Researcher: The target is a DUF3572 domain-containing protein with this sequence: MQSFGNRRFPGKNDPSRERAETLAIEALGYIAGDAKALERFMSLSGLQPDNLRAAAAEPGFLAGVLDFLASDETLLLAFTANAGRNPGEVERARLALAPAGEAI

The starting binder is a nanobody, numbered sequentially along its chain: EVQLLESGGGEVQPGGSLRLSCAASGFIDEFDIMSWYRQAPGKQREWVSTIFVNVITPYAESVKGRFTISRDNAKNTLYLQMSSLRAEDTAVYYCAKIGNGAKISGPSIDNGYWGQGTLVTVKP

In silico complex, binder last:
């Protein structure tokens, strides 16, 4: 029964991770197209144009995008309606992208 | 508005390499989501790779480790470096600019721009 741990750990070849990465990029593109949302995301994440590339290289960057989205219910609902996505997909993607023991 | 033109396709032996280019005639910058797709004869178009802010570059599982997406902002050009090519990579390759909030993983893009495609043939 207990096969979690390594099997639940996000890996390079996990198909659910690839779907989660695609969803996170869609979300980031949605945020980038909404000036108020983008300003808030950049501010809360400590991001500026000159450090965005370095931040995007961090293992948890895409998970952070989804965390921001999930923290704003209005934005979350607007994004999922626009993308034809279920809000539950965002939660599953957050879990799939969360770096185990690397956060913080 | 953006017009996209792919080039660099051709015939190649298995294990060979090709570099595809996508020249944009309109404005693109690092915040635009740019993607490559491909369509093999008789198959649905499939997503290959995406680039955002020049560093977020997810790949379809079938091409991971063999293909590299990149772009040169000064030349307004998107690239797909393909190596270790296989027969199943034979397809028309399309460059696309994804509209903000558009779905990336679908076989088509409702909000965005497509190039006309460039044919890659990997000889059996």
């Amino acid at each position: 029964m207990q096969s979690f741990g390594n099997r639940r750990f996000p890996g390079k070849n996990d198909p659910s991770r690839e779907r989660a990465e695609t969803l996170a990029i869609e979300a980031l593109g949605y945020i980038a197209g909404d000036a108020k949302a983008l300003e808030r995301f950049m501010s809360l994440s400590g991001l500026q144009p000159d450090n965005l590339r370095a931040a995007a290289a961090e293992p948890g960057f895409l998970a952070g995008v989804l965390d921001f989205l999930a923290s704003d219910e209005t934005l979350l609902l607007a994004f999922t309606a626009n993308a034809g996505r279920n809000p539950g997909e965002v939660e599953r993607a957050r879990l799939a992208l969360a770096p185990a023991g690397e956060a913080i | 508005e953006v017009q996209l033109l792919e080039s660099g396709g051709g015939e190649v032996q298995p294990g060979g390499s090709l570099r595809l280019s996508c020249a944009a005639s309109g404005f693109i910058d690092e915040f635009d989501i740019m993607s490559w797709y491909r369509q093999a004869p008789g198959k649905q178009r499939e997503w290959v790779s995406t680039i955002f802010v020049n560093v977020i570059t997810p790949y379809a599982e079938s091409v991971k480790g063999r293909f590299t997406i990149s772009r040169d902002n000064a030349k307004n050009t998107l690239y797909l470096q393909m190596s270790s090519l296989r027969a199943e990579d034979t397809a028309v390759y399309y460059c696309a600019k994804i509209g903000n909030g558009a779905k990336i993983s679908g076989p088509s893009i409702d909000n965005g721009y497509w190039g006309q495609g460039t044919l890659v043939t990997v000889k059996p």

Where does it sit?

Modeller: On a mostly helical surface. The target offers hydrophobic side chains, including Ile25, Leu28, Leu52, Phe61 and Leu62, alongside acidic Glu18, Glu21 and Glu26 and basic Arg53 and Arg85. All structures and binding changes here are computed, and none is confirmed by measurement.

Researcher: What does Asn54 to Glu do in the binder's CDR2?

Modeller: This candidate is predicted to bind worse. Asn54 only grazes target Arg53. Glutamate could in principle pair with that arginine, but no reliable pose emerges to explain the result. The starting design remains the parent, the best so far on which each candidate is built.

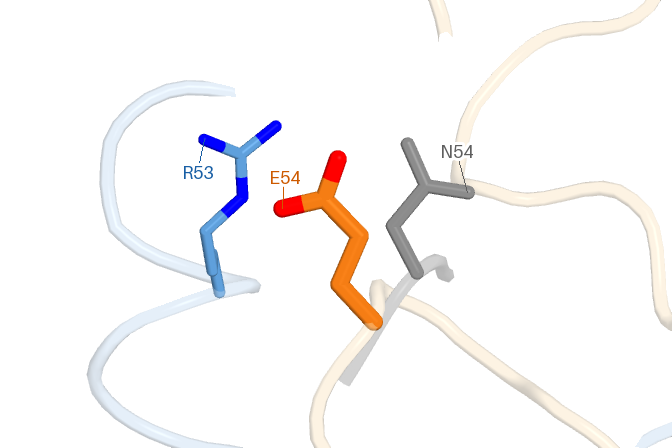
Binder Asn54 to Glu beside target Arg53, with the old side chain gray, the new one orange and the target blue. Here and below, any dashes link polar atoms that lie close in one sampled model; the discussion ignores those that don't recur across predictions.

Researcher: And Phe52 to Asp in CDR2, with Asn100 to Gln in CDR3?

Modeller: The pair is also predicted to bind worse. In the parent, Phe52 rests on target Leu28 and Asn100 on target Gly33. Putting a charge against leucine is plausibly costly, but the candidate cannot be placed with confidence, and neither mutation is isolated here.

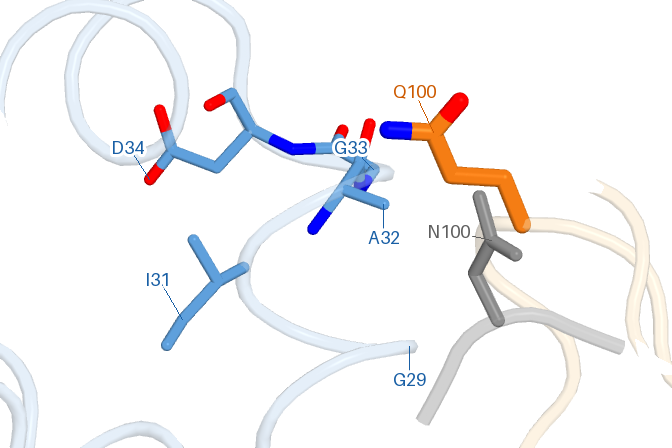
Asn100 to Gln, overlaid on the parent's pose, near target Gly29, Ala32 and Gly33.

Researcher: What about Asn54 to Glu together with Pro58 to Lys, both in CDR2?

Modeller: That candidate is predicted to bind far better and becomes the parent. Glu54 now forms a salt bridge with target Arg53. Lys58 keeps proline's contact with target Ile25 and adds salt bridges to target Glu18 and Glu21. The binder's framework Glu61 loses a backbone hydrogen bond to Glu18 but also escapes its like charge, while binder Phe31 gains contact with target Leu28 and Ala32. Matching charges probably explains the gain. Since Glu54 alone fares worse, Lys58 makes the difference in this pairing, though its effect by itself is unknown.

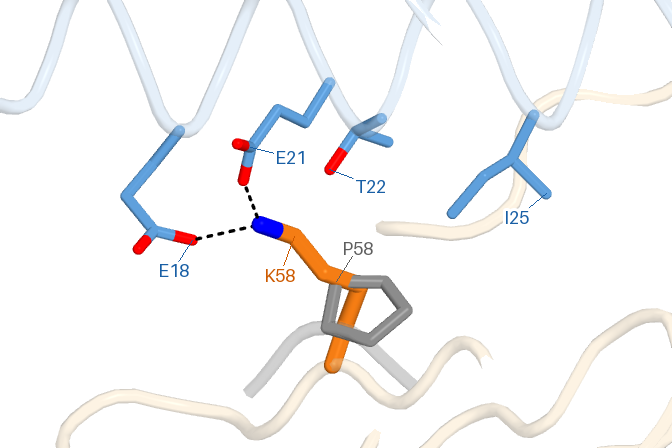
Pro58 to Lys with target Glu18, Glu21, Thr22 and Ile25.

Researcher: Staying in CDR2, how do Val53 to Tyr and Ile56 to Met fare?

Modeller: Predicted binding is far worse. Tyr53 keeps target Leu52 but exchanges Ala56 for Arg53. Met56 still reaches target Phe61 and Leu62, yet gives up isoleucine's contacts with Ile25 and Ala56. Binder Phe31 also loses target Leu28 and Ala32. The new shapes seem to fit this hydrophobic patch poorly, although either could be mainly responsible.

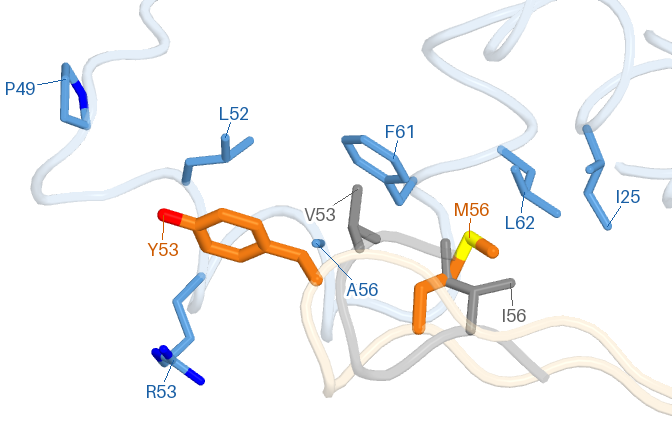
Val53 to Tyr and Ile56 to Met among target Ile25, Leu52, Arg53, Ala56, Phe61 and Leu62.

Researcher: What happens with just Val53 to Thr?

Modeller: It is predicted to bind worse. Valine touches target Leu52 and Ala56, whereas threonine keeps only Leu52, and contacts shift around binder Phe31 and Phe52. Threonine is about the size of valine but replaces a methyl with a hydroxyl, which probably suits these nonpolar neighbours less well.

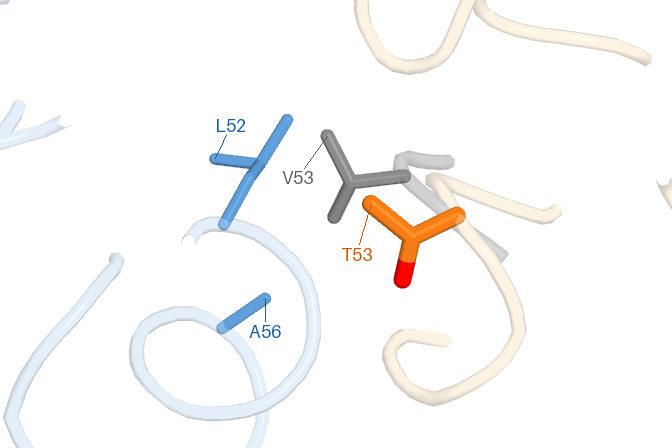
Val53 to Thr next to target Leu52 and Ala56.

Researcher: And Val53 to Leu?

Modeller: With leucine the nanobody is predicted to bind better, so this becomes the parent. Leu53 retains target Leu52 and Ala56 and also reaches Phe61. The longer aliphatic side chain appears to fill the space more fully, outweighing the contacts lost between binder Glu30 and target Leu52 and between binder Phe31 and target Met42.

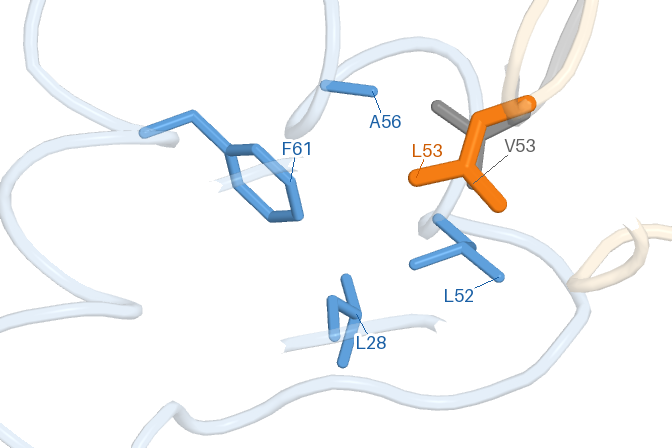
Val53 to Leu with target Leu28, Leu52, Ala56 and Phe61.

Researcher: In CDR3, what comes of Lys103 to Arg with Ile109 to Thr?

Modeller: Better binding is predicted, and both mutations pass into the parent. Like lysine, Arg103 lies against target Arg85 despite their shared charge, but it adds hydrogen bonds to the backbone of target Ala83 and Gly84. Arginine's guanidinium group is well suited to such bonds. Position 109 has no lasting contact with the target before or after, so Arg103 is the likelier contributor, though the two are not separated.

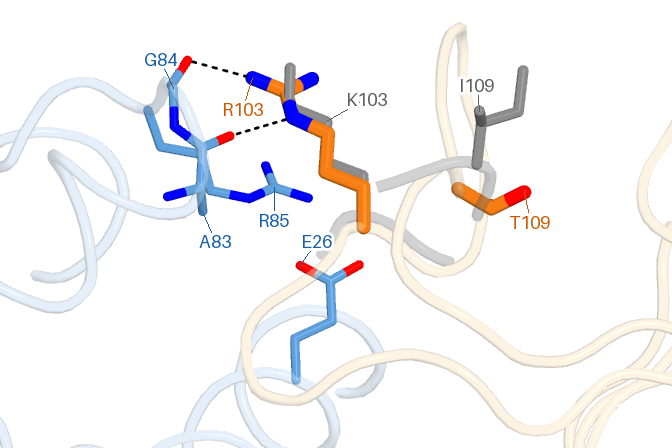
Lys103 to Arg and Ile109 to Thr, shown with target Glu26, Ala83, Gly84 and Arg85.

Researcher: How about Phe31 to Leu in CDR1, plus Arg103 to Lys?

Modeller: This candidate is predicted to bind far worse. Phe31 spans target Leu28, Ala32, Leu38 and Leu52, and the smaller leucine misses Leu28. Lys103 gives up the hydrogen bonds to the target backbone at Ala83 and Gly84, and binder Val55 loses target Arg53. Reduced packing and lost hydrogen bonds may both contribute.

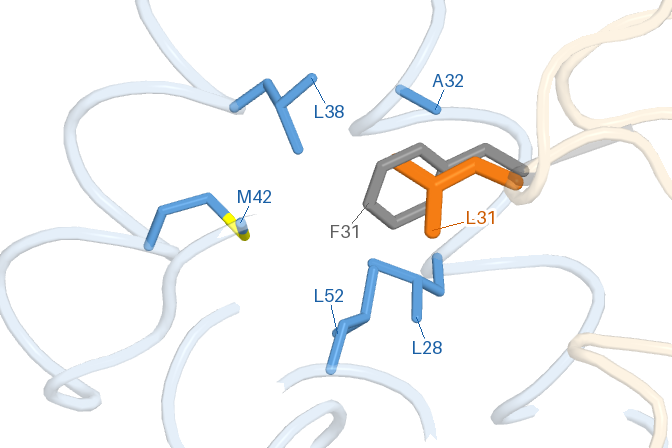
Phe31 to Leu among target Leu28, Ala32, Leu38, Met42 and Leu52.

Researcher: What do Ile56 to Tyr and Arg103 to Tyr give?

Modeller: Far worse predicted binding. The candidate has no dependable pose, so only the parent offers clues. There, Ile56 nestles among target Ile25, Ala56, Phe61 and Leu62, where a tyrosine ring may be too large. Tyr103 would also be unlikely to reproduce arginine's hydrogen bonds.

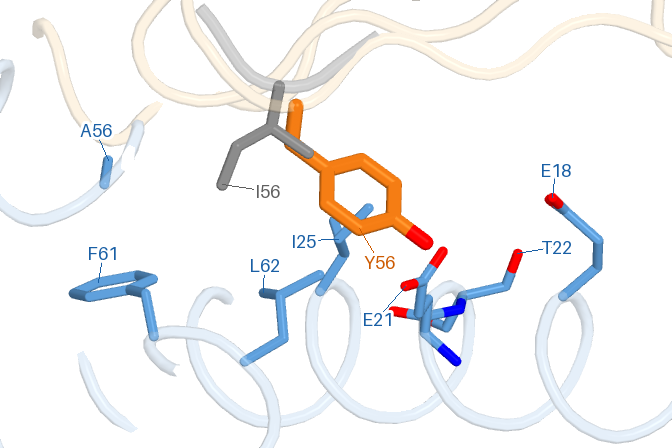
Ile56 to Tyr, overlaid on the parent's pose, near target Ile25, Ala56, Phe61 and Leu62.

Researcher: And Val55 to Phe in CDR2, with Gly101 to Trp in CDR3?

Modeller: Together they are predicted to bind far worse. Phe55 meets the same target residues as valine: Arg53, Ala56 and Ala57. Gly101 only skims the target, while Trp101 hydrogen bonds to the backbone of target Leu28 and presses against Leu28, Ala32, Leu38, Phe41, Leu52 and Phe61. However, the pose shifts, and binder Phe31 loses Leu28, Ala32 and Leu38. Tryptophan seems to compete for a surface the binder already covers, so its new contacts come at a price.

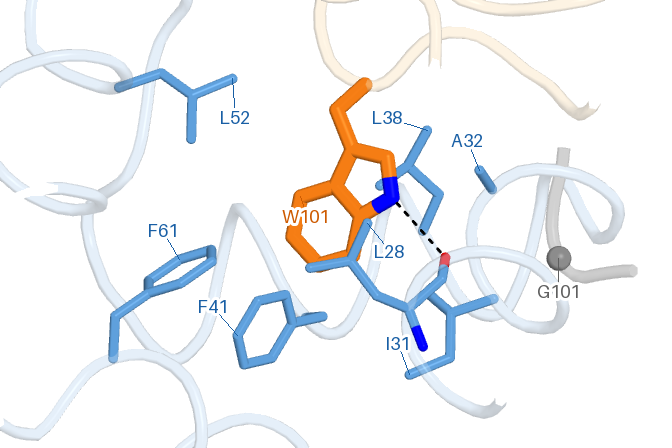
Gly101 to Trp near target Leu28, Ala32, Leu38 and Phe41, with the parent overlaid on the new pose.

Researcher: What is the effect of Glu54 to Gly and Lys58 to Ile?

Modeller: The prediction is far worse binding. Gly54 makes no sustained contact, so the salt bridge to target Arg53 disappears, as do those from Lys58 to target Glu18 and Glu21. The nanobody adopts a different pose, with Ile58 against target Phe61 and Leu62. This suggests that the charged pair helps set its orientation.

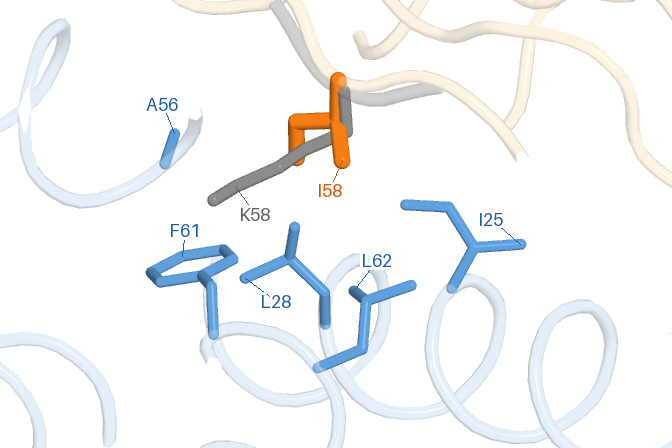
Lys58 to Ile near target Ile25, Phe61 and Leu62, with the parent overlaid on the new pose.

Researcher: How does Glu54 to Tyr with Ile56 to Trp compare?

Modeller: It is predicted to bind far worse than the parent. Tyr54 still leans on target Arg53 but cannot form a salt bridge. Trp56 gains a hydrogen bond to the backbone of target Ala56, yet of isoleucine's packing partners it retains only Leu62. That bond apparently cannot repay the lost charge pairing and hydrophobic fit.

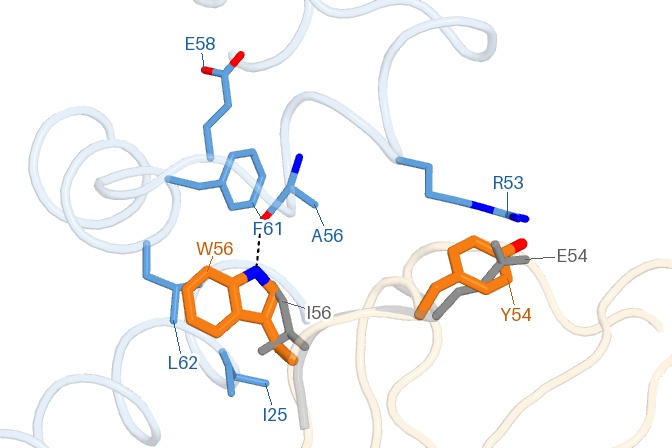
Glu54 to Tyr and Ile56 to Trp with target Ile25, Arg53, Ala56, Phe61 and Leu62.

Researcher: What about Ile33 to Val in CDR1, with Asn100 to Gln?

Modeller: That combination is predicted to bind far worse. The shorter Val33 leaves target Ile25 and touches Gly29 instead. Gln100 settles against target Tyr30, which asparagine only brushes. Binder Phe31, Phe52 and Leu53 lose contact with target Leu28, Ile25 and Ala56 respectively, suggesting a wider loosening despite a new salt bridge from binder Glu30 to target Arg53.

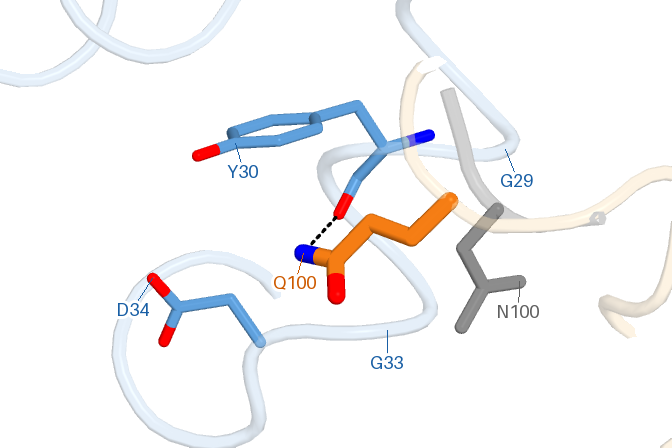
Asn100 to Gln in the double mutant, beside target Gly29, Tyr30, Gly33 and Asp34.

Researcher: And Val55 to Trp, paired with Ile104 to Phe in CDR3?

Modeller: Binding is again predicted to be far worse. In the parent, Val55 lies on target Arg53, Ala56 and Ala57, while Ile104 fits against target Thr22, Ile25 and Glu26 and hydrogen bonds to Glu26 through its backbone. Large rings might crowd either spot, but without a trustworthy pose the cause stays uncertain.

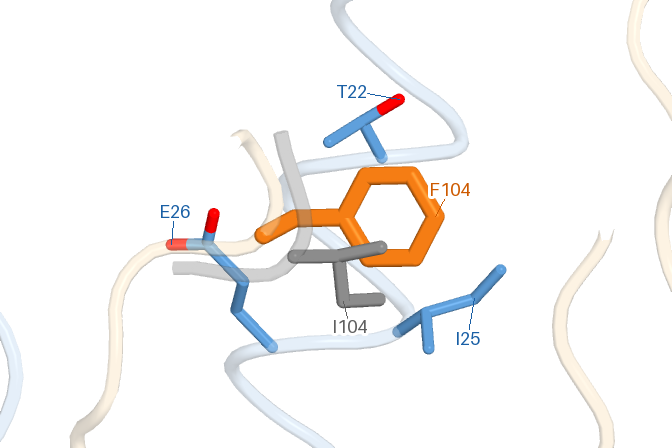
Ile104 to Phe beside target Thr22, Ile25 and Glu26.

Researcher: What does Asn100 to Gln do on its own?

Modeller: It is predicted to bind about the same, so the parent keeps asparagine. Where Asn100 makes only glancing contact, Gln100 packs against target Tyr30 and Gly33, hydrogen bonds to the Tyr30 backbone, and bonds through its own backbone to target Asn82. The contacts do not explain why nothing is gained. The result does point to Val33, alone or in combination, as the liability in its pairing with Gln100. It also casts suspicion on Asp52, less firmly because that candidate has a different parent.

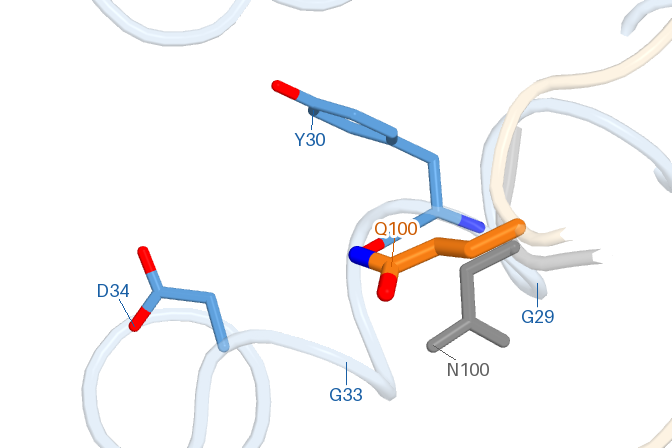
Asn100 to Gln alone, beside target Gly29, Tyr30, Gly33 and Asp34.

Researcher: How do Ile33 to Tyr and Asn100 to Phe fare?

Modeller: They are predicted to bind far worse. Tyr33 keeps the contact with target Ile25 and adds hydrogen bonds to the backbone of Ile25 and Gly29, while Phe100 rests on target Ala32 and Gly33. Binder Arg103 loses its bond to target Gly84. These contacts hardly account for so large a drop, though two rings may be difficult to accommodate against the helix.

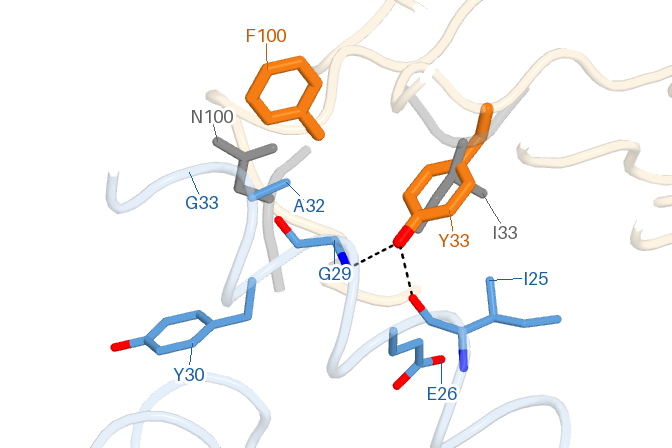
Ile33 to Tyr and Asn100 to Phe with target Ile25, Gly29, Ala32 and Gly33.

Researcher: Which candidate ranks best overall?

Modeller: The one carrying Val53 to Leu, Asn54 to Glu, Pro58 to Lys, Lys103 to Arg and Ile109 to Thr. It is predicted to bind far better than the start, with a confidently modelled interface.

Its sequence is: EVQLLESGGGEVQPGGSLRLSCAASGFIDEFDIMSWYRQAPGKQREWVSTIFLEVITKYAESVKGRFTISRDNAKNTLYLQMSSLRAEDTAVYYCAKIGNGARISGPSTDNGYWGQGTLVTVKP

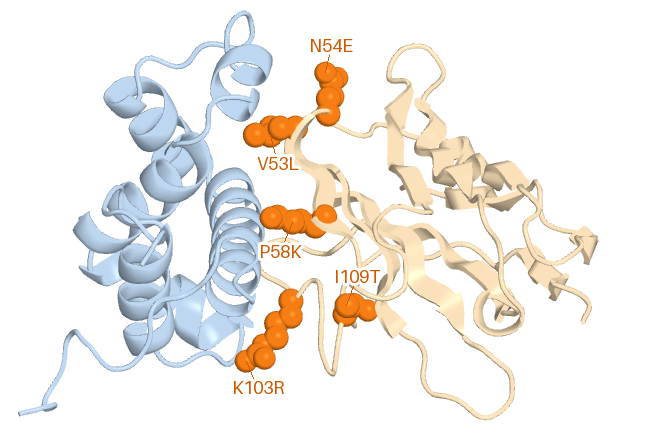
The final complex, with the target pale blue, the binder pale orange and side chains that differ from the start as orange spheres.

Researcher: So what does this target want from a binder?

Modeller: The predictions favor a closely fitted hydrophobic centre. Binder Phe31 covers target Leu28, Ala32, Leu38 and Leu52, while binder Ile33, Phe52, Ile56 and Ile104 gather around target Ile25. At binder position 53, leucine is preferred to valine, and valine to polar threonine.

Around that centre, they favor charged side chains with suitable partners. Binder Glu54 and Lys58 work as a pair, facing target Arg53 and target Glu18 and Glu21 respectively, and the binder's framework Lys64 also pairs with Glu18. Binder Arg103 supplies hydrogen bonds to the target backbone at Ala83 and Gly84.

The predictions argue against removing the charged pair, or making the hydrophobic residues smaller or more polar. Every candidate that adds an aromatic ring, at binder positions 33, 53 to 56, 100, 101, 103 or 104, is predicted to bind far worse, although each carries two mutations. Added contacts seem to help only when the existing fit largely survives.